Minibinder variants against an AraC-type DNA-binding protein

A histidine stands out in this site, offering a binder both a ring to rest against and nitrogens for hydrogen bonding. It belongs to the target, an AraC-type DNA-binding protein from Eubacteriales, possibly represented here by one domain.

Target sequence: MLLRFHENDIESILTKDSTGNSVTEILNYLNRHYQSVTLREAAKHFGYSTSHFSTLIKESTGRTFLQIIRDIKLNQACHALRETSLSNLAICELVGYESPEHFMRTFKKTYGMTPGEYRKKNRE

Starting minibinder, 63 residues: MRAADLSPDERRRLARRGFIDGMRFLLRIVAARKRGTPPPRPAAAIPYDPEVEAELRKILAAQ

The binder's first helix runs from target His79 past target Leu27 and Ile72, while its N-terminal loop lies along target Ser85 to Ser87. All structures and binding effects here are computed estimates, unconfirmed by experiment. Each variant is compared with the template, the best design so far. Edits always refer to binder residues.

Met1→Gln/Arg33→His is predicted to be tolerated, and the template stays. At the binder's N-terminus, Gln1 keeps the backbone pairing with target Ser87. In the first helix, His33 reproduces arginine's hydrogen bond to the backbone of target Glu59, suggesting that neither original side chain is essential.

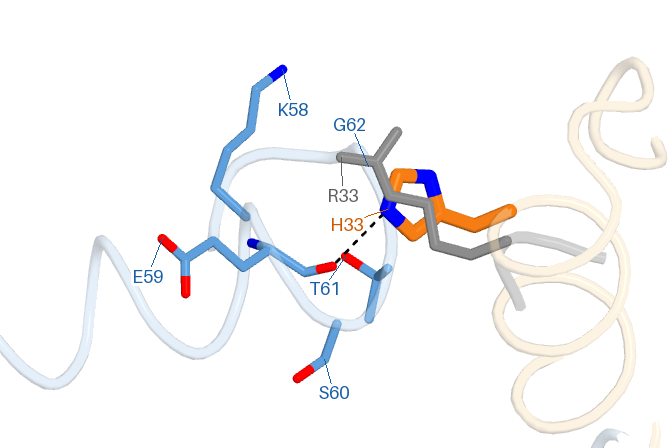
Arg33→His beside target Lys58 to Gly62, with the old side chain gray, the new one orange and target residues blue. Here and below, any dashes link polar atoms that lie close in one sampled model; a bond that most other predictions lack is treated as absent in the text.

Leu6→Tyr/Ala43→Thr leaves predicted affinity about level and is not adopted. Both are loop positions. Tyr6 retains target Leu86, reaches Thr84 and hydrogen-bonds to the Ser85 backbone, while binder Thr43 only grazes the surface. Contacts lost by binder Leu14 and Leu26 may offset the gains.

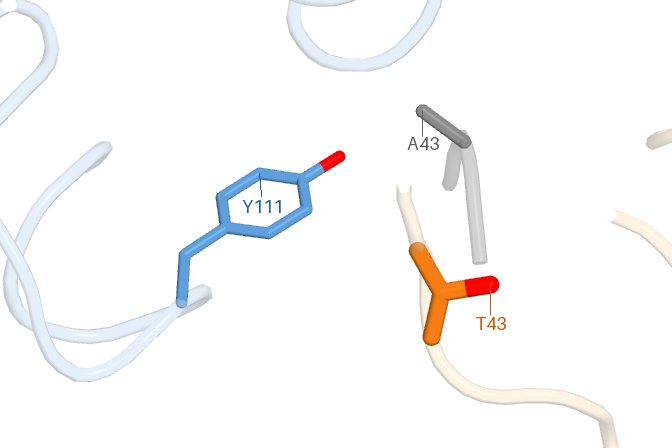
Ala43→Thr near target Tyr111, with the old binder laid onto the new pose.

With Ile29→Gln/Pro42→Lys, predicted affinity is lower, so both are dropped. Ile29, in the first helix, rests against target Thr61 and Arg63, which the polar glutamine hardly reaches. That loss may outweigh the contact Lys42 gains with target Tyr111, though removing proline could also loosen the loop.

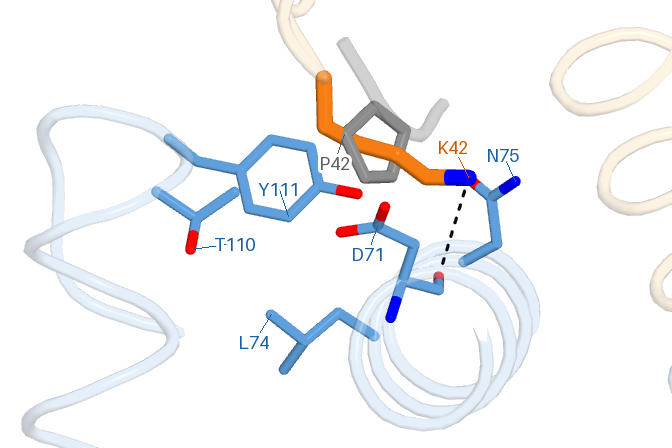
Pro42→Lys among target Asp71, Asn75 and Tyr111.

Ala3→Leu/Ile59→Val is predicted to be advantageous and becomes the template. In the N-terminal loop, leucine settles against target Leu86 and Leu94, where alanine makes little contact. In the second helix, the shorter valine withdraws from target Thr24. Added hydrophobic burial at position 3 is the likelier benefit, but the edits are not separated.

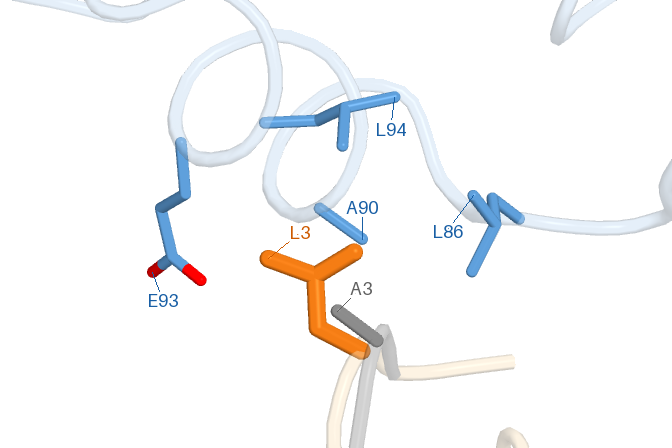
Ala3→Leu beside target Leu86, Ala90, Glu93 and Leu94.

Leu26→Met/Pro40→Asp is predicted to be damaging and is set aside. In the first helix, Met26 keeps leucine's contacts with target Leu27, Ile68 and Ile72 but loses Asn31. Binder Gly18 and Phe19 also lose backbone hydrogen bonds, so the helix may sit differently. Loop position 40 has little contact in either form.

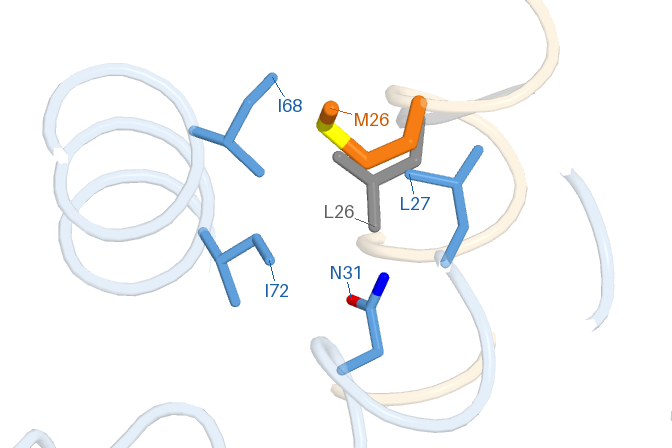
Leu26→Met among target Leu27, Asn31, Ile68 and Ile72.

Predicted affinity hardly moves with Gly22→Ser/Glu55→Thr, and the template stands. Ser22 adds a hydrogen bond from the first helix to target Asn31, while Thr55, in the second, gives up glutamate's bond to target Thr24. The effects may cancel.

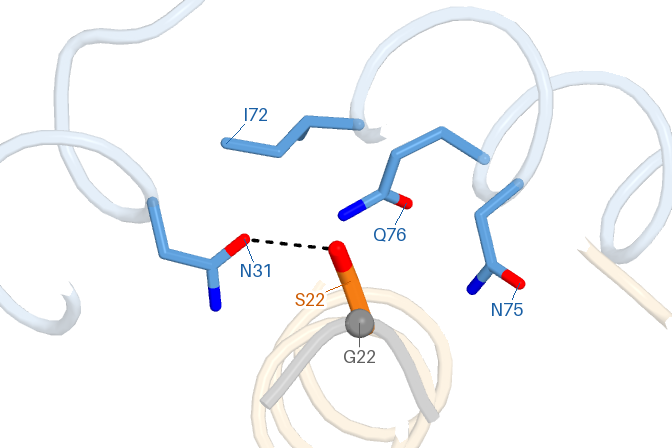
Gly22→Ser near target Asn31, Ile72, Asn75 and Gln76.

For Arg17→Asp/Arg41→Met, predicted affinity is higher, and both edits enter the template. Position 17, in the first helix, loses its salt bridge to target Glu83, and loop position 41 loses its hydrogen bond to the backbone of target Thr110. Neither replacement makes much contact, so the contacts do not explain the gain.

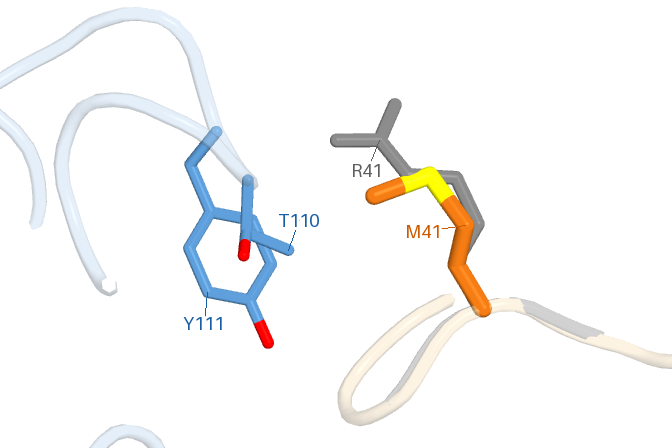
Arg41→Met beside target Thr110 and Tyr111.

Gly18→Asn/Pro42→Ser has lower predicted affinity and is not kept. Asn18 still hydrogen-bonds to target Gln76 and His79, but its bulk may displace the first helix, since binder Leu14 leaves target Ala80 and Thr84. Ser42 trades proline's contacts with target Asp71, Leu74, Asn75 and Tyr111 for Cys78. Either edit could be responsible.

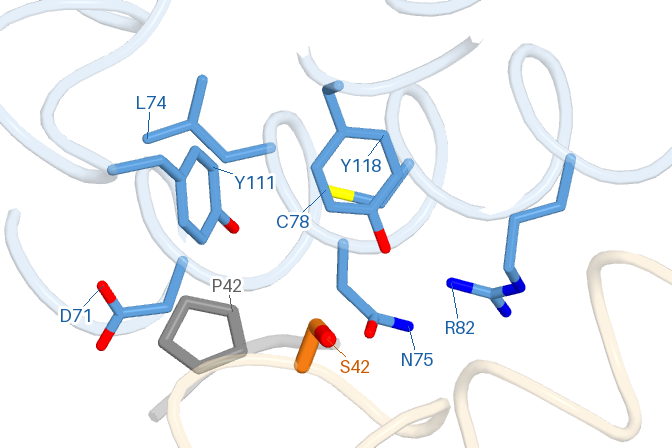
Pro42→Ser among target Asp71, Leu74, Asn75, Cys78 and Tyr111.

The pair Met1→Val/Met23→His is predicted to be damaging, leaving the template unchanged. Val1 preserves the terminal contacts. In the first helix, Met23 lies across target Thr24, Leu27 and Asn28, and histidine loses Thr24. A rigid, polar ring may follow this surface less well than a flexible chain.

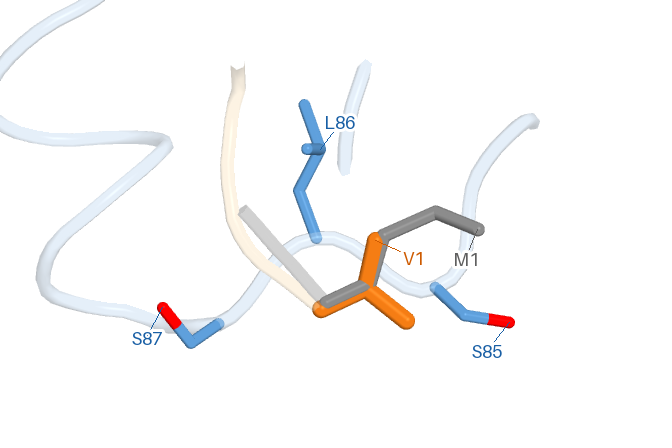
Met1→Val along target Ser85, Leu86 and Ser87.

With Asp17→Glu/Gly18→Pro, predicted affinity is lower and neither edit is retained. The longer Glu17 brings its negative charge near target Glu83. Pro18 touches target His79 but lacks glycine's backbone bonds to that residue and Gln76. Charge repulsion and helix distortion are both plausible costs.

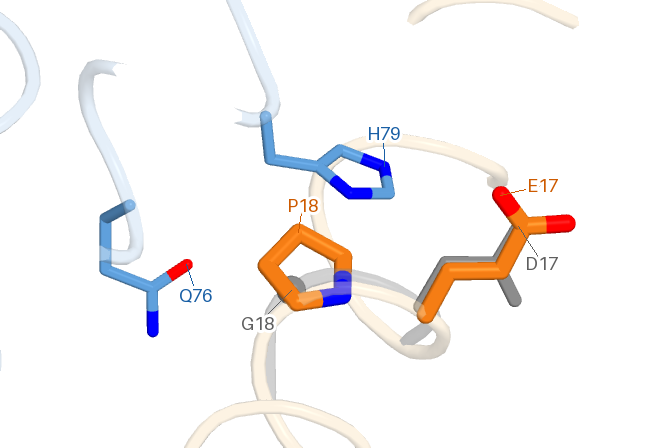
Asp17→Glu/Gly18→Pro near target Gln76 and His79.

Leu26→Phe/Val30→His is predicted to be strongly damaging and is discarded. Phe26 exchanges target Asn31 for Asp71. A helical turn away, His30 engages target Val23 and Ser60, which valine only brushes. Meanwhile, binder Phe19 loses its bond to target Asn31, and binder Phe25 leaves target Asp71 and Asn75. The larger rings may wedge the helix out of place.

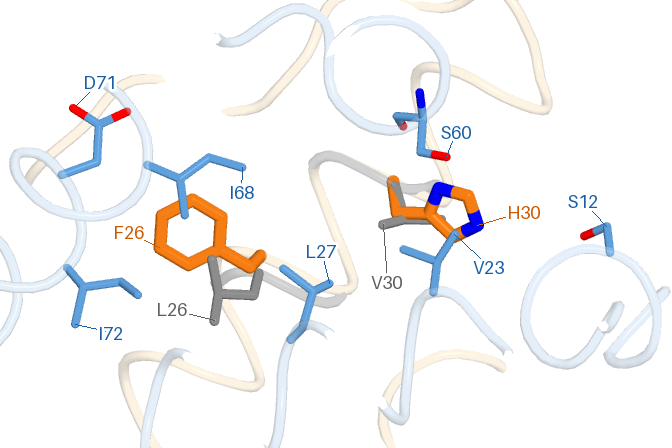
Leu26→Phe/Val30→His among target Val23, Leu27, Ser60, Ile68 and Ile72.

Predicted affinity is lower for Asp21→Asn/Leu27→Met, so the template holds. Both edits lie in the first helix. Neutral Asn21 loses the salt bridge to target Arg82, though it hydrogen-bonds to Asn75 and His79. Binder Met27 largely gives up leucine's contact with target Thr24. This variant cannot separate the two losses.

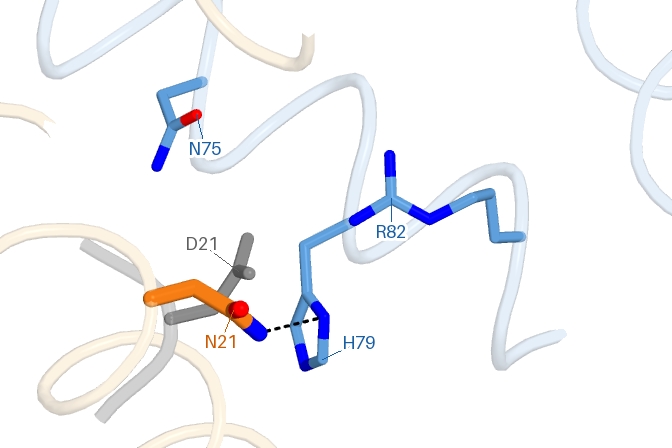
Asp21→Asn beside target Asn75, His79 and Arg82.

Leu3→Pro/Leu26→Phe gives much lower predicted affinity and is rejected. Pro3 touches target Ala90 in place of Leu86 and Leu94. Phe26 again loses target Asn31, and binder Phe19 and Phe25 again lose contacts. The repetition casts suspicion on phenylalanine, although proline may contribute.

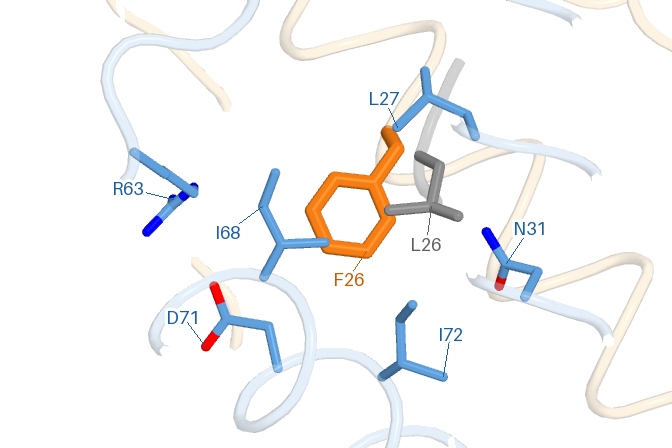
Leu26→Phe among target Leu27, Asn31, Ile68, Asp71 and Ile72.

On its own, Leu26→Arg is predicted to be severely damaging, and leucine stays. Arginine keeps target Leu27 but loses Asn31, Ile68 and Ile72, and the contacts of binder Phe19 and Phe25 suffer too. A charge probably suits this hydrophobic patch poorly, while the methionine and phenylalanine variants suggest that shape also matters.

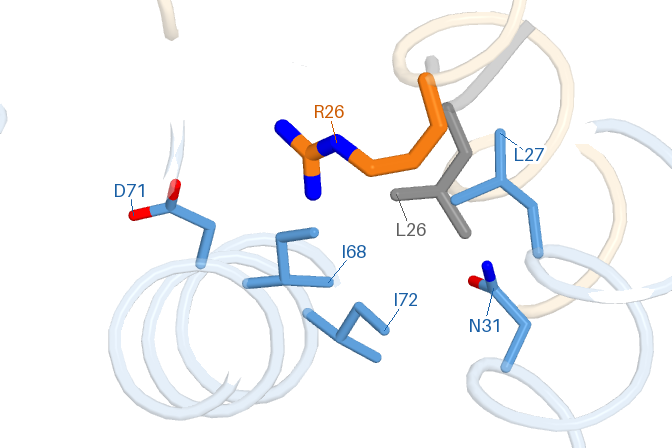
Leu26→Arg among target Leu27, Asn31, Ile68 and Ile72.

Ala43→Gly is predicted to be advantageous and joins the template. Removing the methyl group sacrifices contact with target Cys78, but the loop backbone now hydrogen-bonds to target Arg82 and Tyr118 as well as Asn75. Glycine's small size and conformational freedom probably let the backbone approach these polar groups.

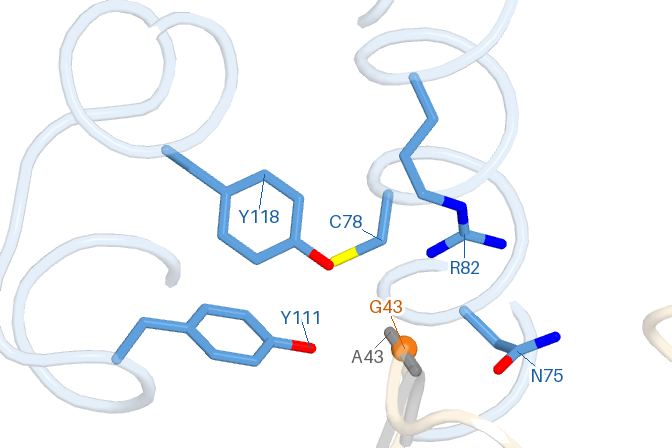
Ala43→Gly near target Asn75, Cys78, Arg82 and Tyr118.

Met1→Val alone is predicted to be tolerated, without replacing the template. Valine loses some backbone hydrogen bonding but still lies against target Ser85 and Leu86 and pairs with the Ser87 backbone. This points to His23 as the likelier liability in the earlier Met1→Val/Met23→His variant.

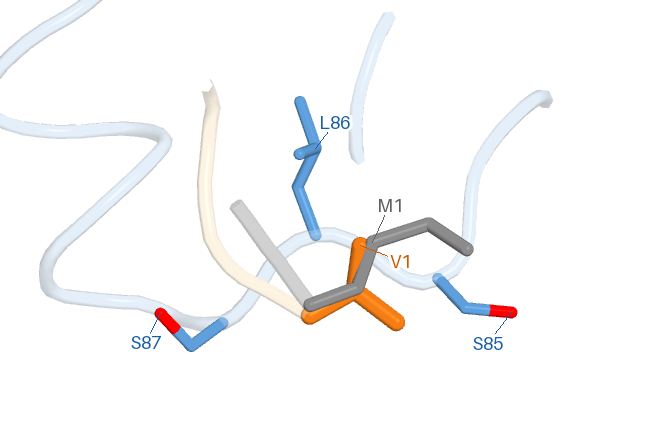
Met1→Val beside target Ser85, Leu86 and Ser87.

With Gly18→Pro/Arg33→His, predicted affinity is far lower, and the pair is dropped. His33 keeps arginine's contacts, whereas Pro18 loses the backbone bond to target His79. Given the earlier tolerance of His33, helix-disrupting proline is the likelier cause, though the contacts do not explain the size of the drop.

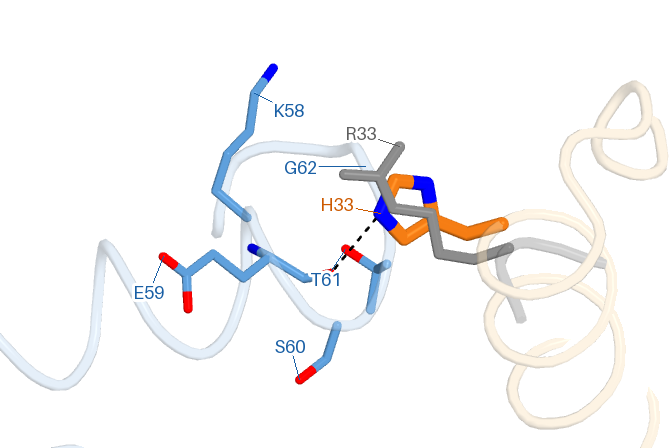
Arg33→His near target Glu59, Ser60, Thr61 and Gly62.

Asp21→Ser/Pro40→Asp leaves predicted affinity essentially unchanged and is not carried forward. Ser21 keeps a hydrogen bond to target Asn75 without the Arg82 salt bridge, so that bridge appears dispensable on this template. Binder Asp40 makes no lasting contact, and its tolerance here suggests that Met26 is the problem in their earlier pairing.

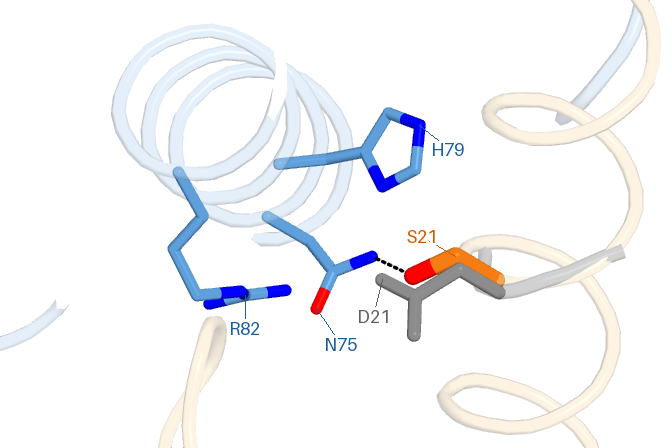
Asp21→Ser beside target Asn75, His79 and Arg82.

Asp17→Leu/Gly18→His is predicted to be damaging and is not adopted. Leu17 loses even aspartate's slight touch on target His79. His18 leans on target Gln76 and Leu94 but forfeits the backbone bond to His79, and binder Phe19 and Asp21 also lose contacts. A side chain at position 18 may again be shifting the helix.

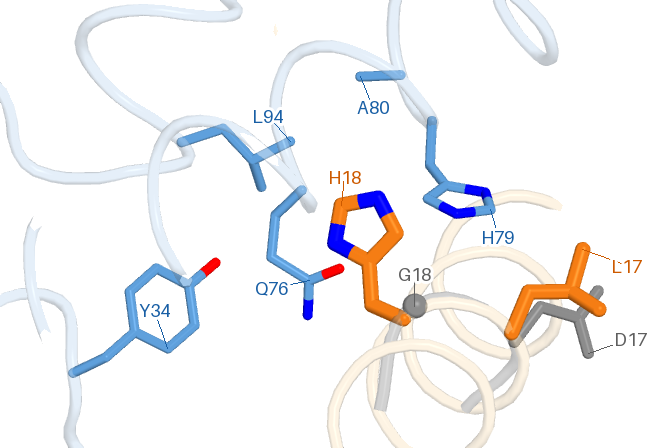
Asp17→Leu/Gly18→His near target Gln76, His79, Ala80 and Leu94.

The best design overall carries Ala3→Leu/Arg17→Asp/Arg41→Met/Ala43→Gly/Ile59→Val. Its predicted affinity is much higher than that of the start, and its interface is modelled with confidence.

Final sequence: MRLADLSPDERRRLARDGFIDGMRFLLRIVAARKRGTPPPMPGAAIPYDPEVEAELRKVLAAQ

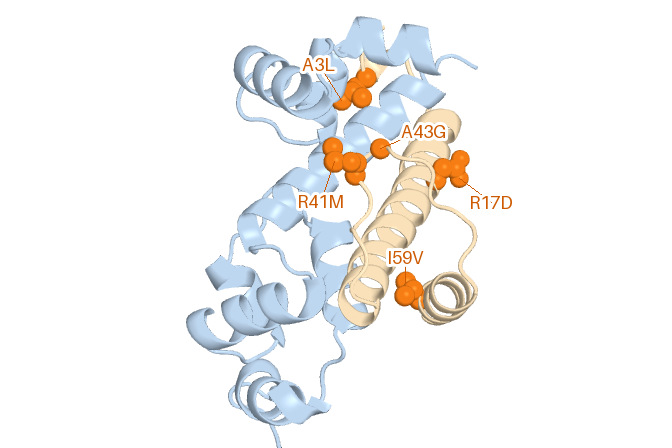
The final complex, with the target pale blue, the binder pale orange and side chains that differ from the start as orange spheres.

Against this target, the predictions favor a closely seated first helix, with leucine at binder position 26 against target Leu27, Asn31 and Ile72. Paired edits also suggest keeping glycine at binder position 18, beside target Gln76 and His79, and nonpolar side chains at binder positions 23, 27 and 29. Binder Phe19 and Phe25 supply aromatic contacts, though neither is varied.

In the binder's loops, the predictions favor glycine at 43 for backbone hydrogen bonds and, less certainly, proline at 42 and leucine at 3 for hydrophobic contact. Positions 1 and 33 accept alternatives that preserve bonding to the target backbone. The changes to avoid are a positive charge or an aromatic ring at 26, added bulk or proline at 18, and probably polar replacements at 23 and 29.